The target is the flagellar biosynthesis protein FlaG from an unclassified Thermofilum, possibly just one domain of it.

Target sequence: MLAYIWIIGYQGTLTQQASAQQLQERIKIEAVGYSGTNLDVYIRNIGDIQVTIDAVYVINPDGSVNNYVSSLGATLTPGQMGTIQVSGVTLTAGNTYVVKVVTAKGTEATYTWTYRT

The binder is a 73-residue minibinder.

Starting sequence: NFHPFPEPRSPEMARRLDRALERYNEVNNGNAEFSRRFFDAAERMEDALRRGDDRDAERWLRRMERIVDEYAQ

Co-folded model of the target and the binder:
């Protein structure tokens, strides 16, 4: 009984998610690297439709923008990974930062870490 | 500021790259030396793939894997 109920609920959720997934962008920040002046962001389109990356922001602990790039027009087909570099990034060891990636349609992904030396 | 990462011609190499990135994120605690070493190797792998040099790309992927192994201990 319980497994059947779970399967019915899961199946309904899966069908709804599958339909939304066909129409929704899905992106993932695969990795973030910092070289002391440049921050490299590896982004993958993990969805089923093409995405266009518009901007990448590096966000300070107080919520202000450390630096960013915008108007990228960076197209990723399903499964494709790309690299975006944000230059002029100065980070302080011990602080927690957020990288935010935004698509032209407004889909967001974030990556949070504490910078250590 | 943007460039696509060339897809490895070998499905095995593609899976290994994906796994190396996943392991990096699992191990990464913000260590700058770890990040620098890992992404320097990743850049070199990318350059090798762009040139079609699969052997050199394999060498850099192995280095990425070894760097993660080192910091996972």
């Amino acid at each position: 009984m319980l497994a059947y109920i779970w399967i019915i609920g899961y199946q309904g959720t899966l069908t709804q998610q599958a339909s939304a997934q066909q129409l929704q962008e899905r992106i993932k920040i695969e990795a973030v690297g910092y070289s002391g002046t440049n921050l490299d962001v590896y982004i993958r389109n993990i969805g089923d439709i093409q995405v266009t990356i518009d901007a990448v922001y590096v966000i300070n602990p107080d919520g202000s923008v450390n630096n960013y790039v915008s108007s990228l027009g960076a197209t990723l087909t399903p499964g494709q990974m790309g690299t975006i570099q944000v230059s002029g990034v100065t980070l302080t060891a011990g602080n927690t930062y957020v990288v935010k990636v935004v698509t032209a349609k407004g889909t967001e992904a974030t990556y949070t870490w504490t910078y250590r030396t | 500021n943007f460039h696509p990462f060339p897809e490895p011609r070998s499905p095995e190499m593609a899976r290994r790259l994906d796994r190396a990135l996943e392991r990096y994120n699992e191990v990464n605690n913000g260590n700058a030396e770890f990040s620098r070493r890992f992404f320097d190797a990743a850049e070199r792998m990318e350059d090798a793939l762009r040139r079609g040099d699969d052997r050199d790309a394999e060498r850099w992927l192995r280095r990425m894997e070894r760097i993660v192994d080192e910091y996972a201990q």

The site lies mostly on the target's strands, within residues 30–44, 74–85 and 111–117. The binder meets it with an N-terminal loop, two helices and the loop connecting them. All structures and binding effects here are computed predictions, not experimental findings.

Each round edits the current lead, the best design so far, and is compared with it. Residues belong to the binder unless marked as the target's.

## Round 1: Position 3

What does H3->R do in the N-terminal loop?

Result: The edit is predicted to stabilize the complex and enters the current lead. Arginine keeps histidine's backbone hydrogen bond with target T83 but loses its packing against that residue. These contacts do not explain the gain.

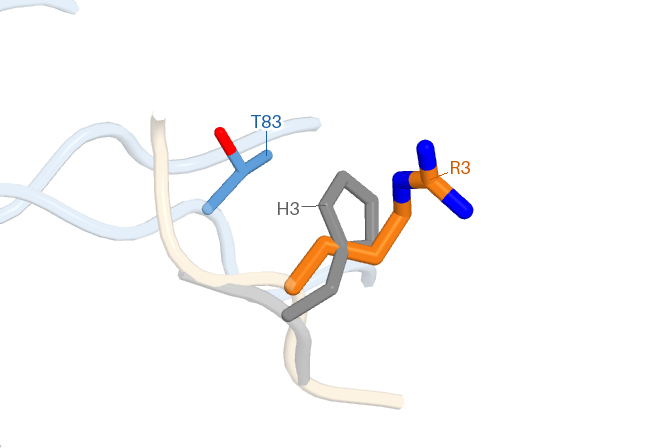
H3->R beside target T83, with the old side chain in gray, the new one in orange and target residues in blue. Only one of the repeated predictions is pictured each time, with dashes for its possible hydrogen bonds; the text counts only contacts that most of the models share.

## Round 2: Positions 5, 18 and 42

How do F5->L in the N-terminal loop, D18->Y in helix 1 and A42->G in helix 2 fare together?

Result: Predicted affinity is far lower, and the edits are dropped. In the current lead, F5 lies against target Y42 and M81, D18 forms a salt bridge with target R44, and A42 grazes target Y42. Tyrosine cannot supply that negative charge, but the variant has no reliable modelled placement, so the cause is uncertain.

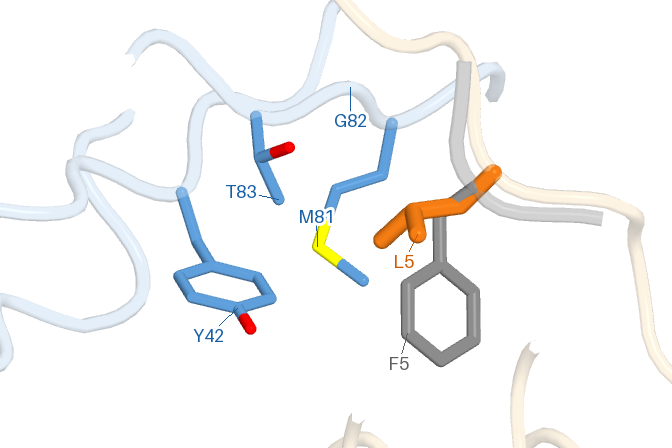
F5->L with target Y42, M81, G82 and T83.

## Round 3: Position 29

What happens with N29->Y in the connecting loop?

Result: This edit is predicted to destabilize the complex, so N29 stays. Both residues hydrogen-bond to target R116 through their backbone, and the ring adds no contact. The interface offers no clear explanation, though asparagine may suit the loop's shape better.

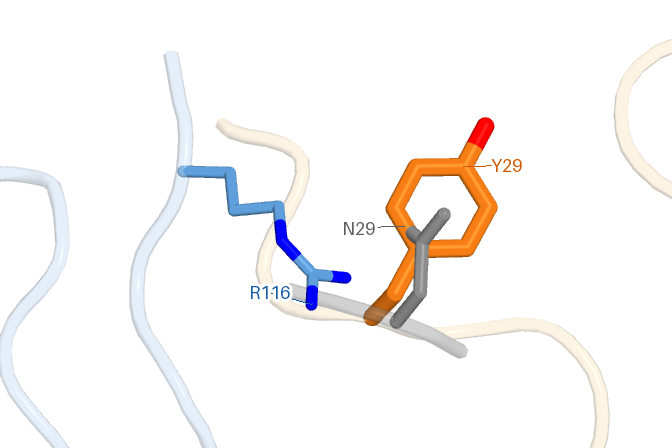
N29->Y next to target R116.

## Round 4: Positions 5, 25, 29 and 43

What follows from F5->D and N29->S in the loops, with N25->I and E43->L in the helices?

Result: The set is predicted to destabilize the complex greatly and is discarded. Beforehand, N25 hydrogen-bonds to target Y111 and the backbone of target E30, while E43 only brushes target Y42. The new contacts are too uncertain to read. Placing charged aspartate where F5 covers target Y42 and M81 is one plausible cost.

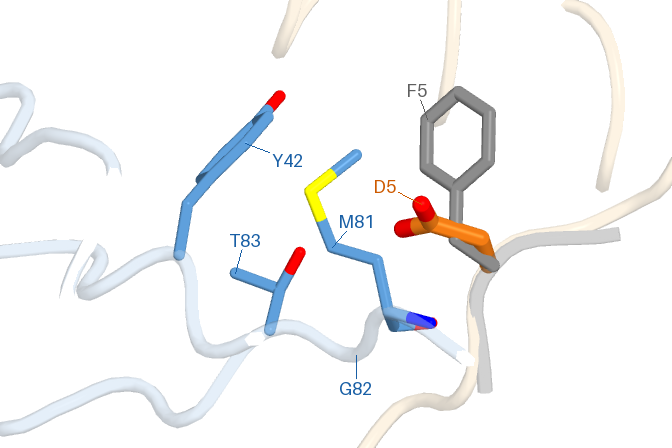
F5->D with target Y42, M81, G82 and T83.

## Round 5: Positions 2, 21, 28 and 31

How does the binder respond to L21->V in helix 1 with F2->V, N28->G and N31->Y in the loops?

Result: Predicted affinity falls sharply, leaving the current lead unchanged. There, F2 nestles among target A74, L76, G82 and I84, and L21 rests on target E30 and M81. N28 hydrogen-bonds to target Y111, and N31 skims target R116. The shorter valines may leave gaps, but no dependable arrangement emerges to show this.

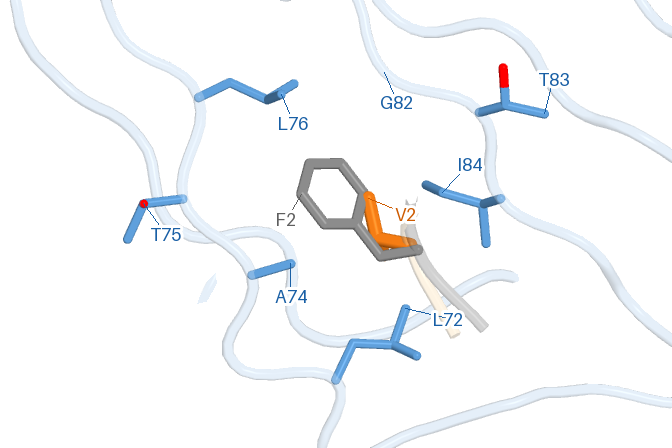
F2->V among target residues including A74, L76, G82 and I84.

## Round 6: Position 4

What is the effect of P4->I in the N-terminal loop?

Result: Predicted affinity is higher, and I4 is carried forward. Proline hardly reaches target Q80, M81 and G82, whereas isoleucine settles against target Q80. R3 gains a hydrogen bond to target T83, although N1 loses its backbone pairing with target Q85 and A32 leaves target Y115. Isoleucine's extra reach and freer backbone may improve the loop's fit along the strand.

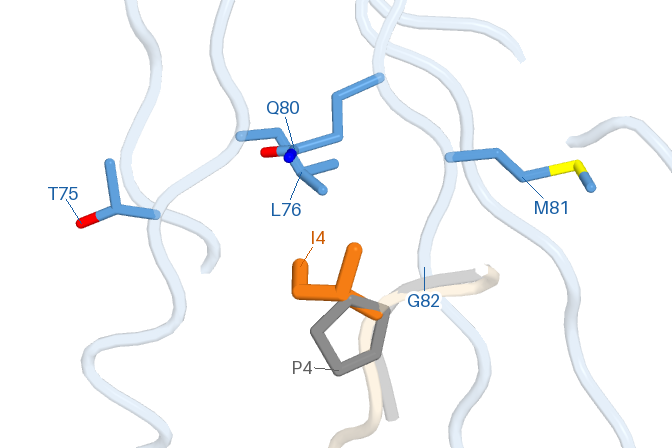
P4->I near target L76, Q80, M81 and G82.

## Round 7: Position 17

What does L17->F do in helix 1?

Result: Predicted affinity is essentially unchanged, and L17 stays. The ring makes fuller contact with target M81 than leucine does. Meanwhile, F39 loses contact with target D40 and A42 with target Y42, which may cancel any benefit.

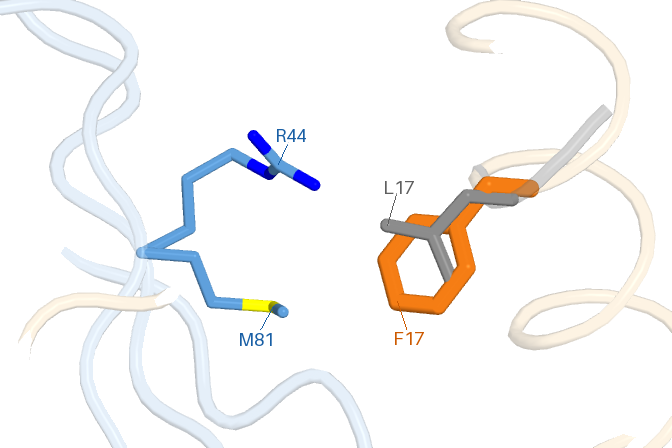
L17->F beside target R44 and M81.

## Round 8: Positions 5, 39 and 43

What comes of pairing F5->L in the N-terminal loop with F39->M and E43->K in helix 2?

Result: The combination is predicted to destabilize the complex and is set aside. L5 keeps phenylalanine's contacts and adds target G82 and T83. M39 loses target A31, K43 makes no lasting contact, and I4 shifts from target Q80 to target L76. Flat rings may fit this surface better than flexible chains, but no edit is isolated.

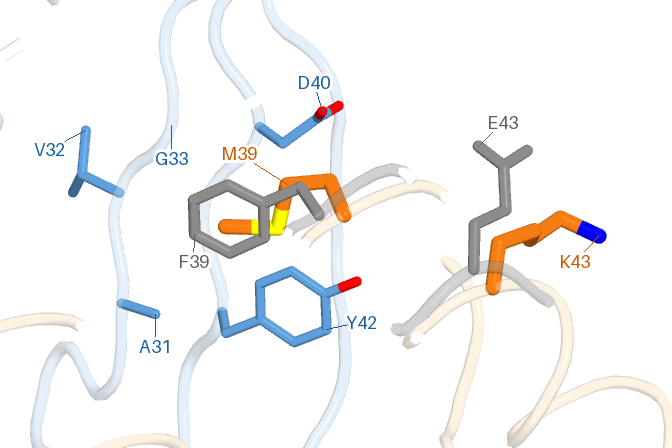
F39->M and E43->K with target A31, V32, G33, D40 and Y42.

## Round 9: Positions 21, 35 and 39

How do the helix edits L21->Q, S35->Y and F39->Y fare?

Result: Predicted affinity is much lower, and none is kept. In the current lead, L21 touches target M81, S35 sits close against target G33, and F39 spans target A31 to G33, D40 and Y42. Added bulk and polarity could disturb this snug fit, though the variant cannot be positioned with confidence.

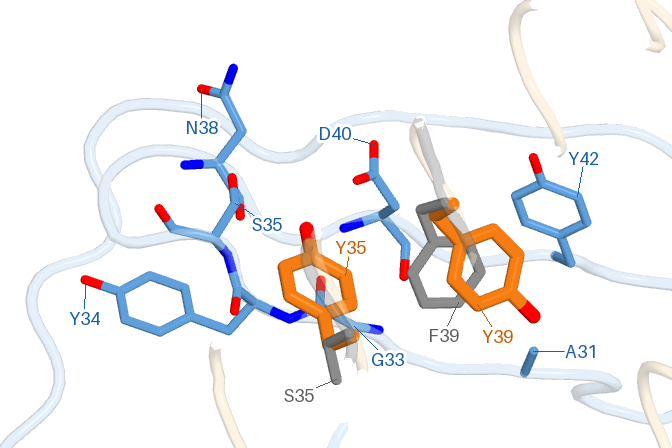
F39->Y and S35->Y overlaid on the earlier design's pose, near target A31, G33, Y34 and Y42.

## Round 10: Position 1

What happens with N1->S at the binder's tip?

Result: A less stable complex is predicted, so N1 remains. Asparagine's hydrogen bond to the backbone of target Q85 gives way to a bond between the two backbones. In helix 2, A32 regains target Y115, but S35, F39 and A42 lose packing. Asparagine's longer reach may help set the binder's position.

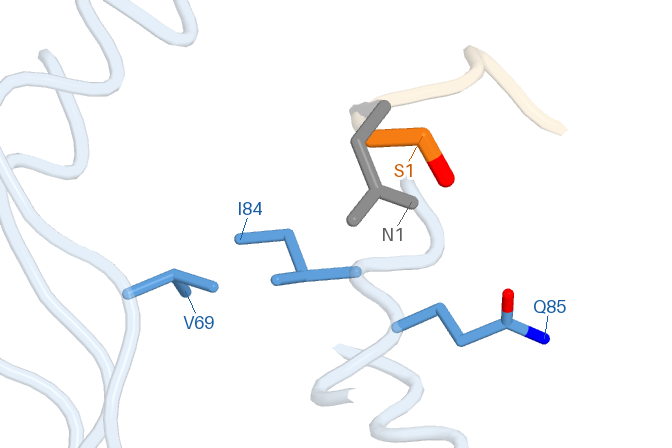
N1->S near target V69, I84 and Q85.

## Round 11: Positions 30, 31, 36 and 42

What do G30->F and N31->W in the connecting loop do alongside R36->S and A42->W in helix 2?

Result: They are predicted to destabilize the complex severely and are dropped. The rings do find partners: F30 adds target W113 and Y115, W31 presses on target R116 and T117, and W42 adds target M81. However, S36 loses arginine's contact with target S35, F5 leaves target Y42, and E43 approaches the like-charged target D40. The added bulk may displace better interactions.

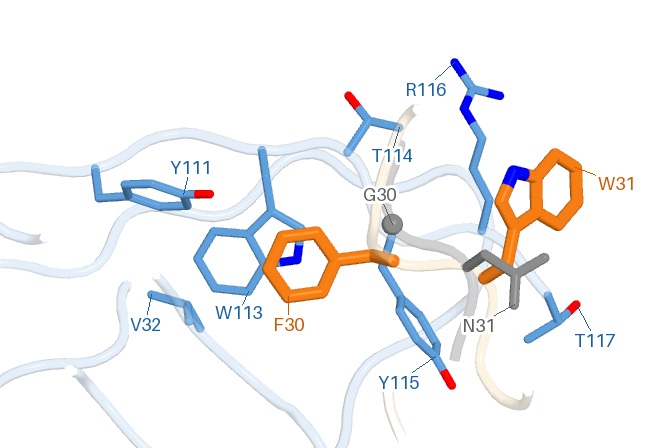
G30->F and N31->W near target W113, Y115, R116 and T117.

## Round 12: Positions 17, 28, 33 and 37

What happens when L17->F in helix 1 joins N28->S in the connecting loop and E33->R and R37->E in helix 2?

Result: Predicted affinity is higher, and all four edits enter the current lead. F17 again leans on target M81, and S28 gives up asparagine's hydrogen bond to target Y111. Positions 33 and 37 have no stable target contact before or after. A32 regains target Y115, and S35 now touches target Y34 and hydrogen-bonds to its backbone. Since L17->F alone makes no predicted difference, the other edits probably contribute, perhaps by repositioning helix 2.

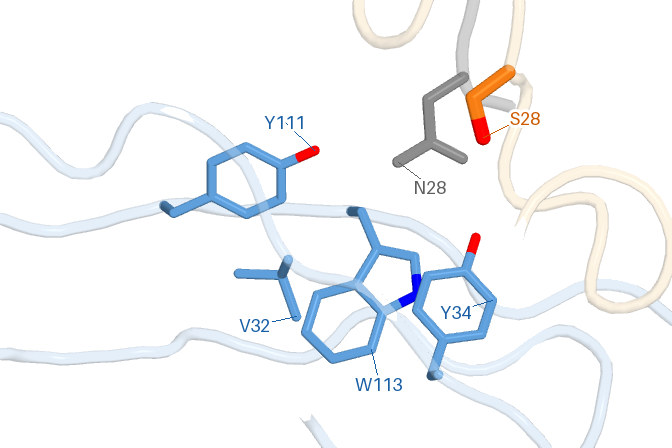
N28->S near target V32, Y34, Y111 and W113.

## Round 13: Position 32

What does A32->G do near the start of helix 2?

Result: It is predicted to destabilize the complex, and A32 stays. Glycine keeps the backbone hydrogen bond with target R116 but loses alanine's contact with target Y34 and Y115. N29 also loses its bond to target R116. The methyl group seems to fill a small space by the tyrosines and may steady the helix.

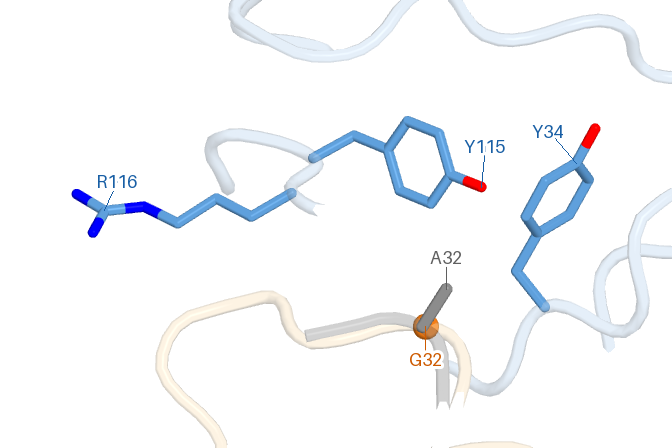
A32->G with target Y34, Y115 and R116.

## Round 14: Position 39

How does F39->I fare in helix 2?

Result: Predicted affinity drops steeply, so F39 is retained. Isoleucine still touches target G33 and Y42 and picks up target D40, but misses target A31 and V32. Because glycine leaves the strand's surface open, a broad ring probably covers this patch better than a short, branched chain.

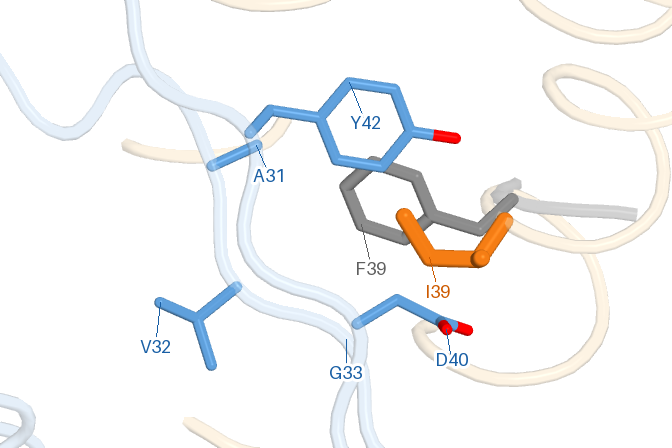
F39->I with target A31, V32, G33, D40 and Y42.

## Round 15: Positions 2, 3 and 25

What follows from F2->W and R3->M in the N-terminal loop with N25->G in helix 1?

Result: A far less stable complex is predicted, and the current lead stands. W2 keeps phenylalanine's partners and adds target T83, while M3 retains only the backbone bond to that residue. G25 loses both the hydrogen bonds to target E30 and Y111 and the packing on the latter. Emptying position 25 is a plausible cost, but the edits cannot be separated.

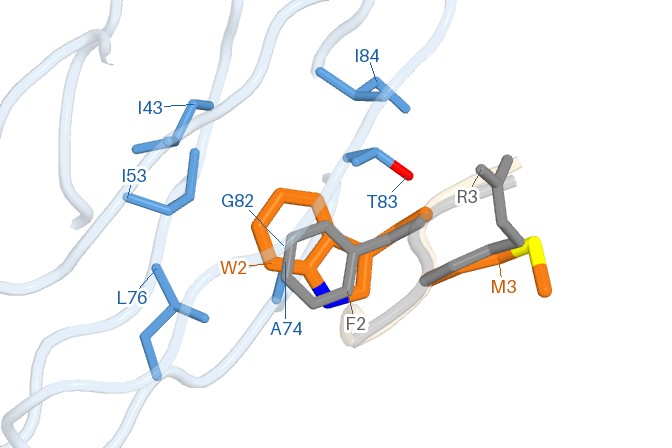
F2->W and R3->M near target A74, L76, G82, T83 and I84.

## Round 16: Positions 25, 43 and 47

What is the effect of N25->V in helix 1 with E43->G and D47->S in helix 2?

Result: The edits are predicted to stabilize the complex and are carried forward. V25 trades asparagine's hydrogen bonds for nonpolar contact with target A31, while still touching target Y111. G43 removes a negative charge near target D40, and position 47 stays clear of the target. Better packing and less repulsion could both contribute.

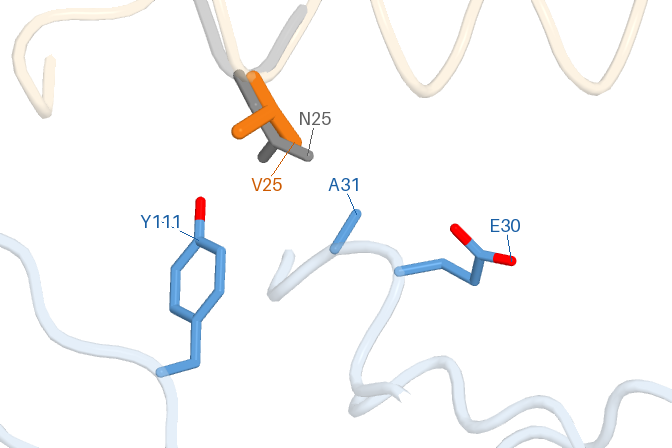
N25->V with target E30, A31 and Y111.

## Round 17: Position 36

What does R36->E do in helix 2?

Result: Predicted affinity stays about level, and R36 remains. Arginine only grazes target Y34 and S35, while glutamate lies against target Y34. Charge seems to matter little at this position.

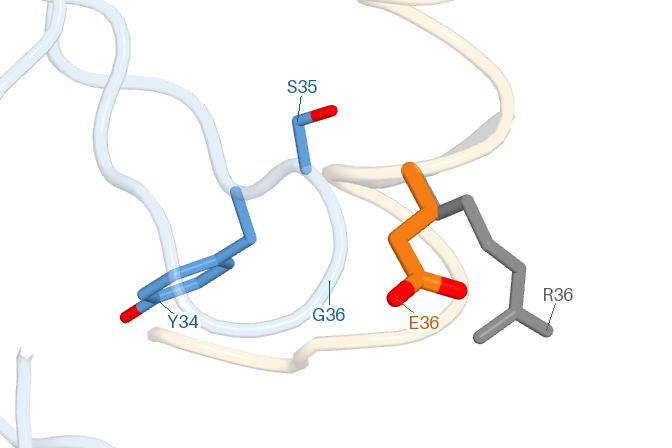
R36->E beside target Y34, S35 and G36.

## Round 18: Position 32

What happens with A32->L in helix 2?

Result: The edit is predicted to destabilize the complex strongly and is not kept. Leucine still touches target Y34 and Y115, but the backbone hydrogen bond with target R116 disappears, as does I4's contact with target Q80. The larger side chain probably props the backbones apart. Taken with round 13, this suggests a space sized for alanine.

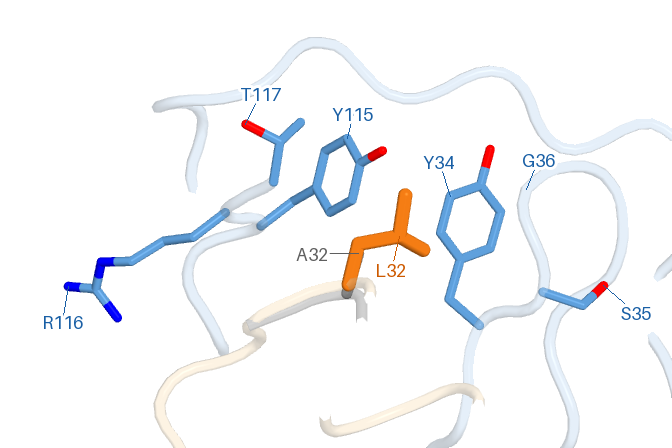
A32->L near target Y34, Y115 and R116.

## Round 19: Positions 17, 18, 32 and 39

How do F17->M and D18->N in helix 1 fare with A32->I and F39->H in helix 2?

Result: Predicted affinity is far lower, and the set is dropped. The edits remove the ring beside target M81, neutralize the partner of target R44, enlarge the residue by target Y34 and Y115, and put a polar ring over target A31 to G33. Any could matter, and the modelled arrangement is too doubtful to distinguish them.

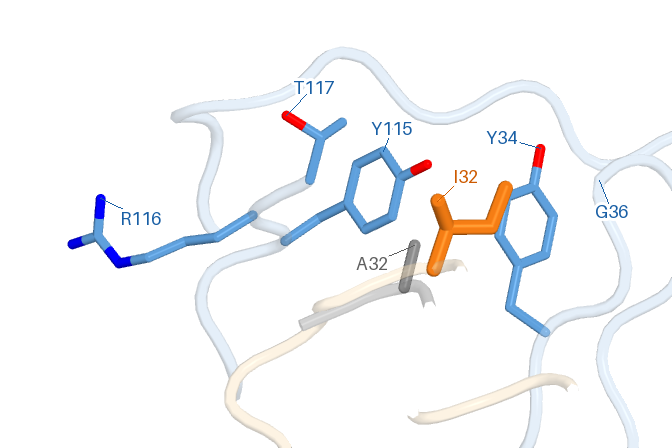
A32->I near target Y34, Y115 and R116.

## What the target wants

The best design is the lead from round 16, with a confidently modelled interface and far higher predicted affinity than the start. It carries H3->R, P4->I, L17->F, N25->V, N28->S, E33->R, R37->E, E43->G and D47->S.

Final sequence: NFRIFPEPRSPEMARRFDRALERYVEVSNGNARFSREFFDAAGRMESALRRGDDRDAERWLRRMERIVDEYAQ

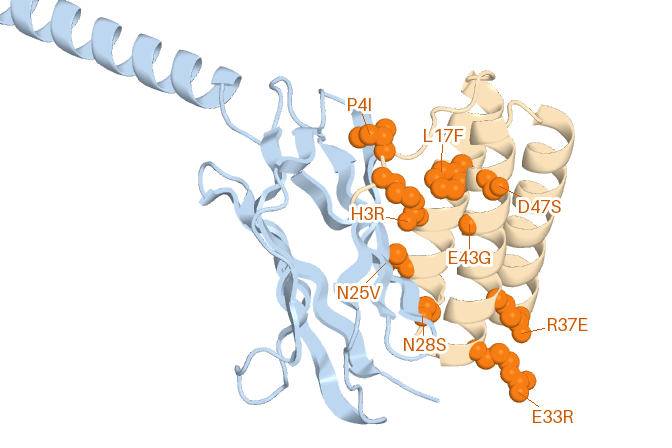
The whole final complex, with the target in pale blue, the binder in pale orange and side chains that differ from the start as orange spheres.

The predictions favor an N-terminal loop that hydrogen-bonds along target M81, T83 and Q85, with asparagine at position 1, arginine at 3 and isoleucine at 4. In the helices, they favor a broad, nonpolar ring at 39 over target A31 to G33 and Y42. They also favor alanine at 32, which touches target Y34 and Y115 while letting the backbone reach target R116.

Other features of the best design are less certain because they are never isolated as gains. F2 covers the patch around target L76 and I84, while F5, F17 and L21 gather around target M81. D18 pairs with target R44, V25 meets target A31 and Y111, and the small S35 bonds to the backbone of target Y34.

The predictions argue against shrinking or enlarging A32, replacing the ring of F39, or crowding the connecting loop with aromatics. Negative charge near target D40 may also be worth avoiding. Overall, they favor side chains that fit their space and preserve backbone hydrogen bonds over those that simply touch more of the target.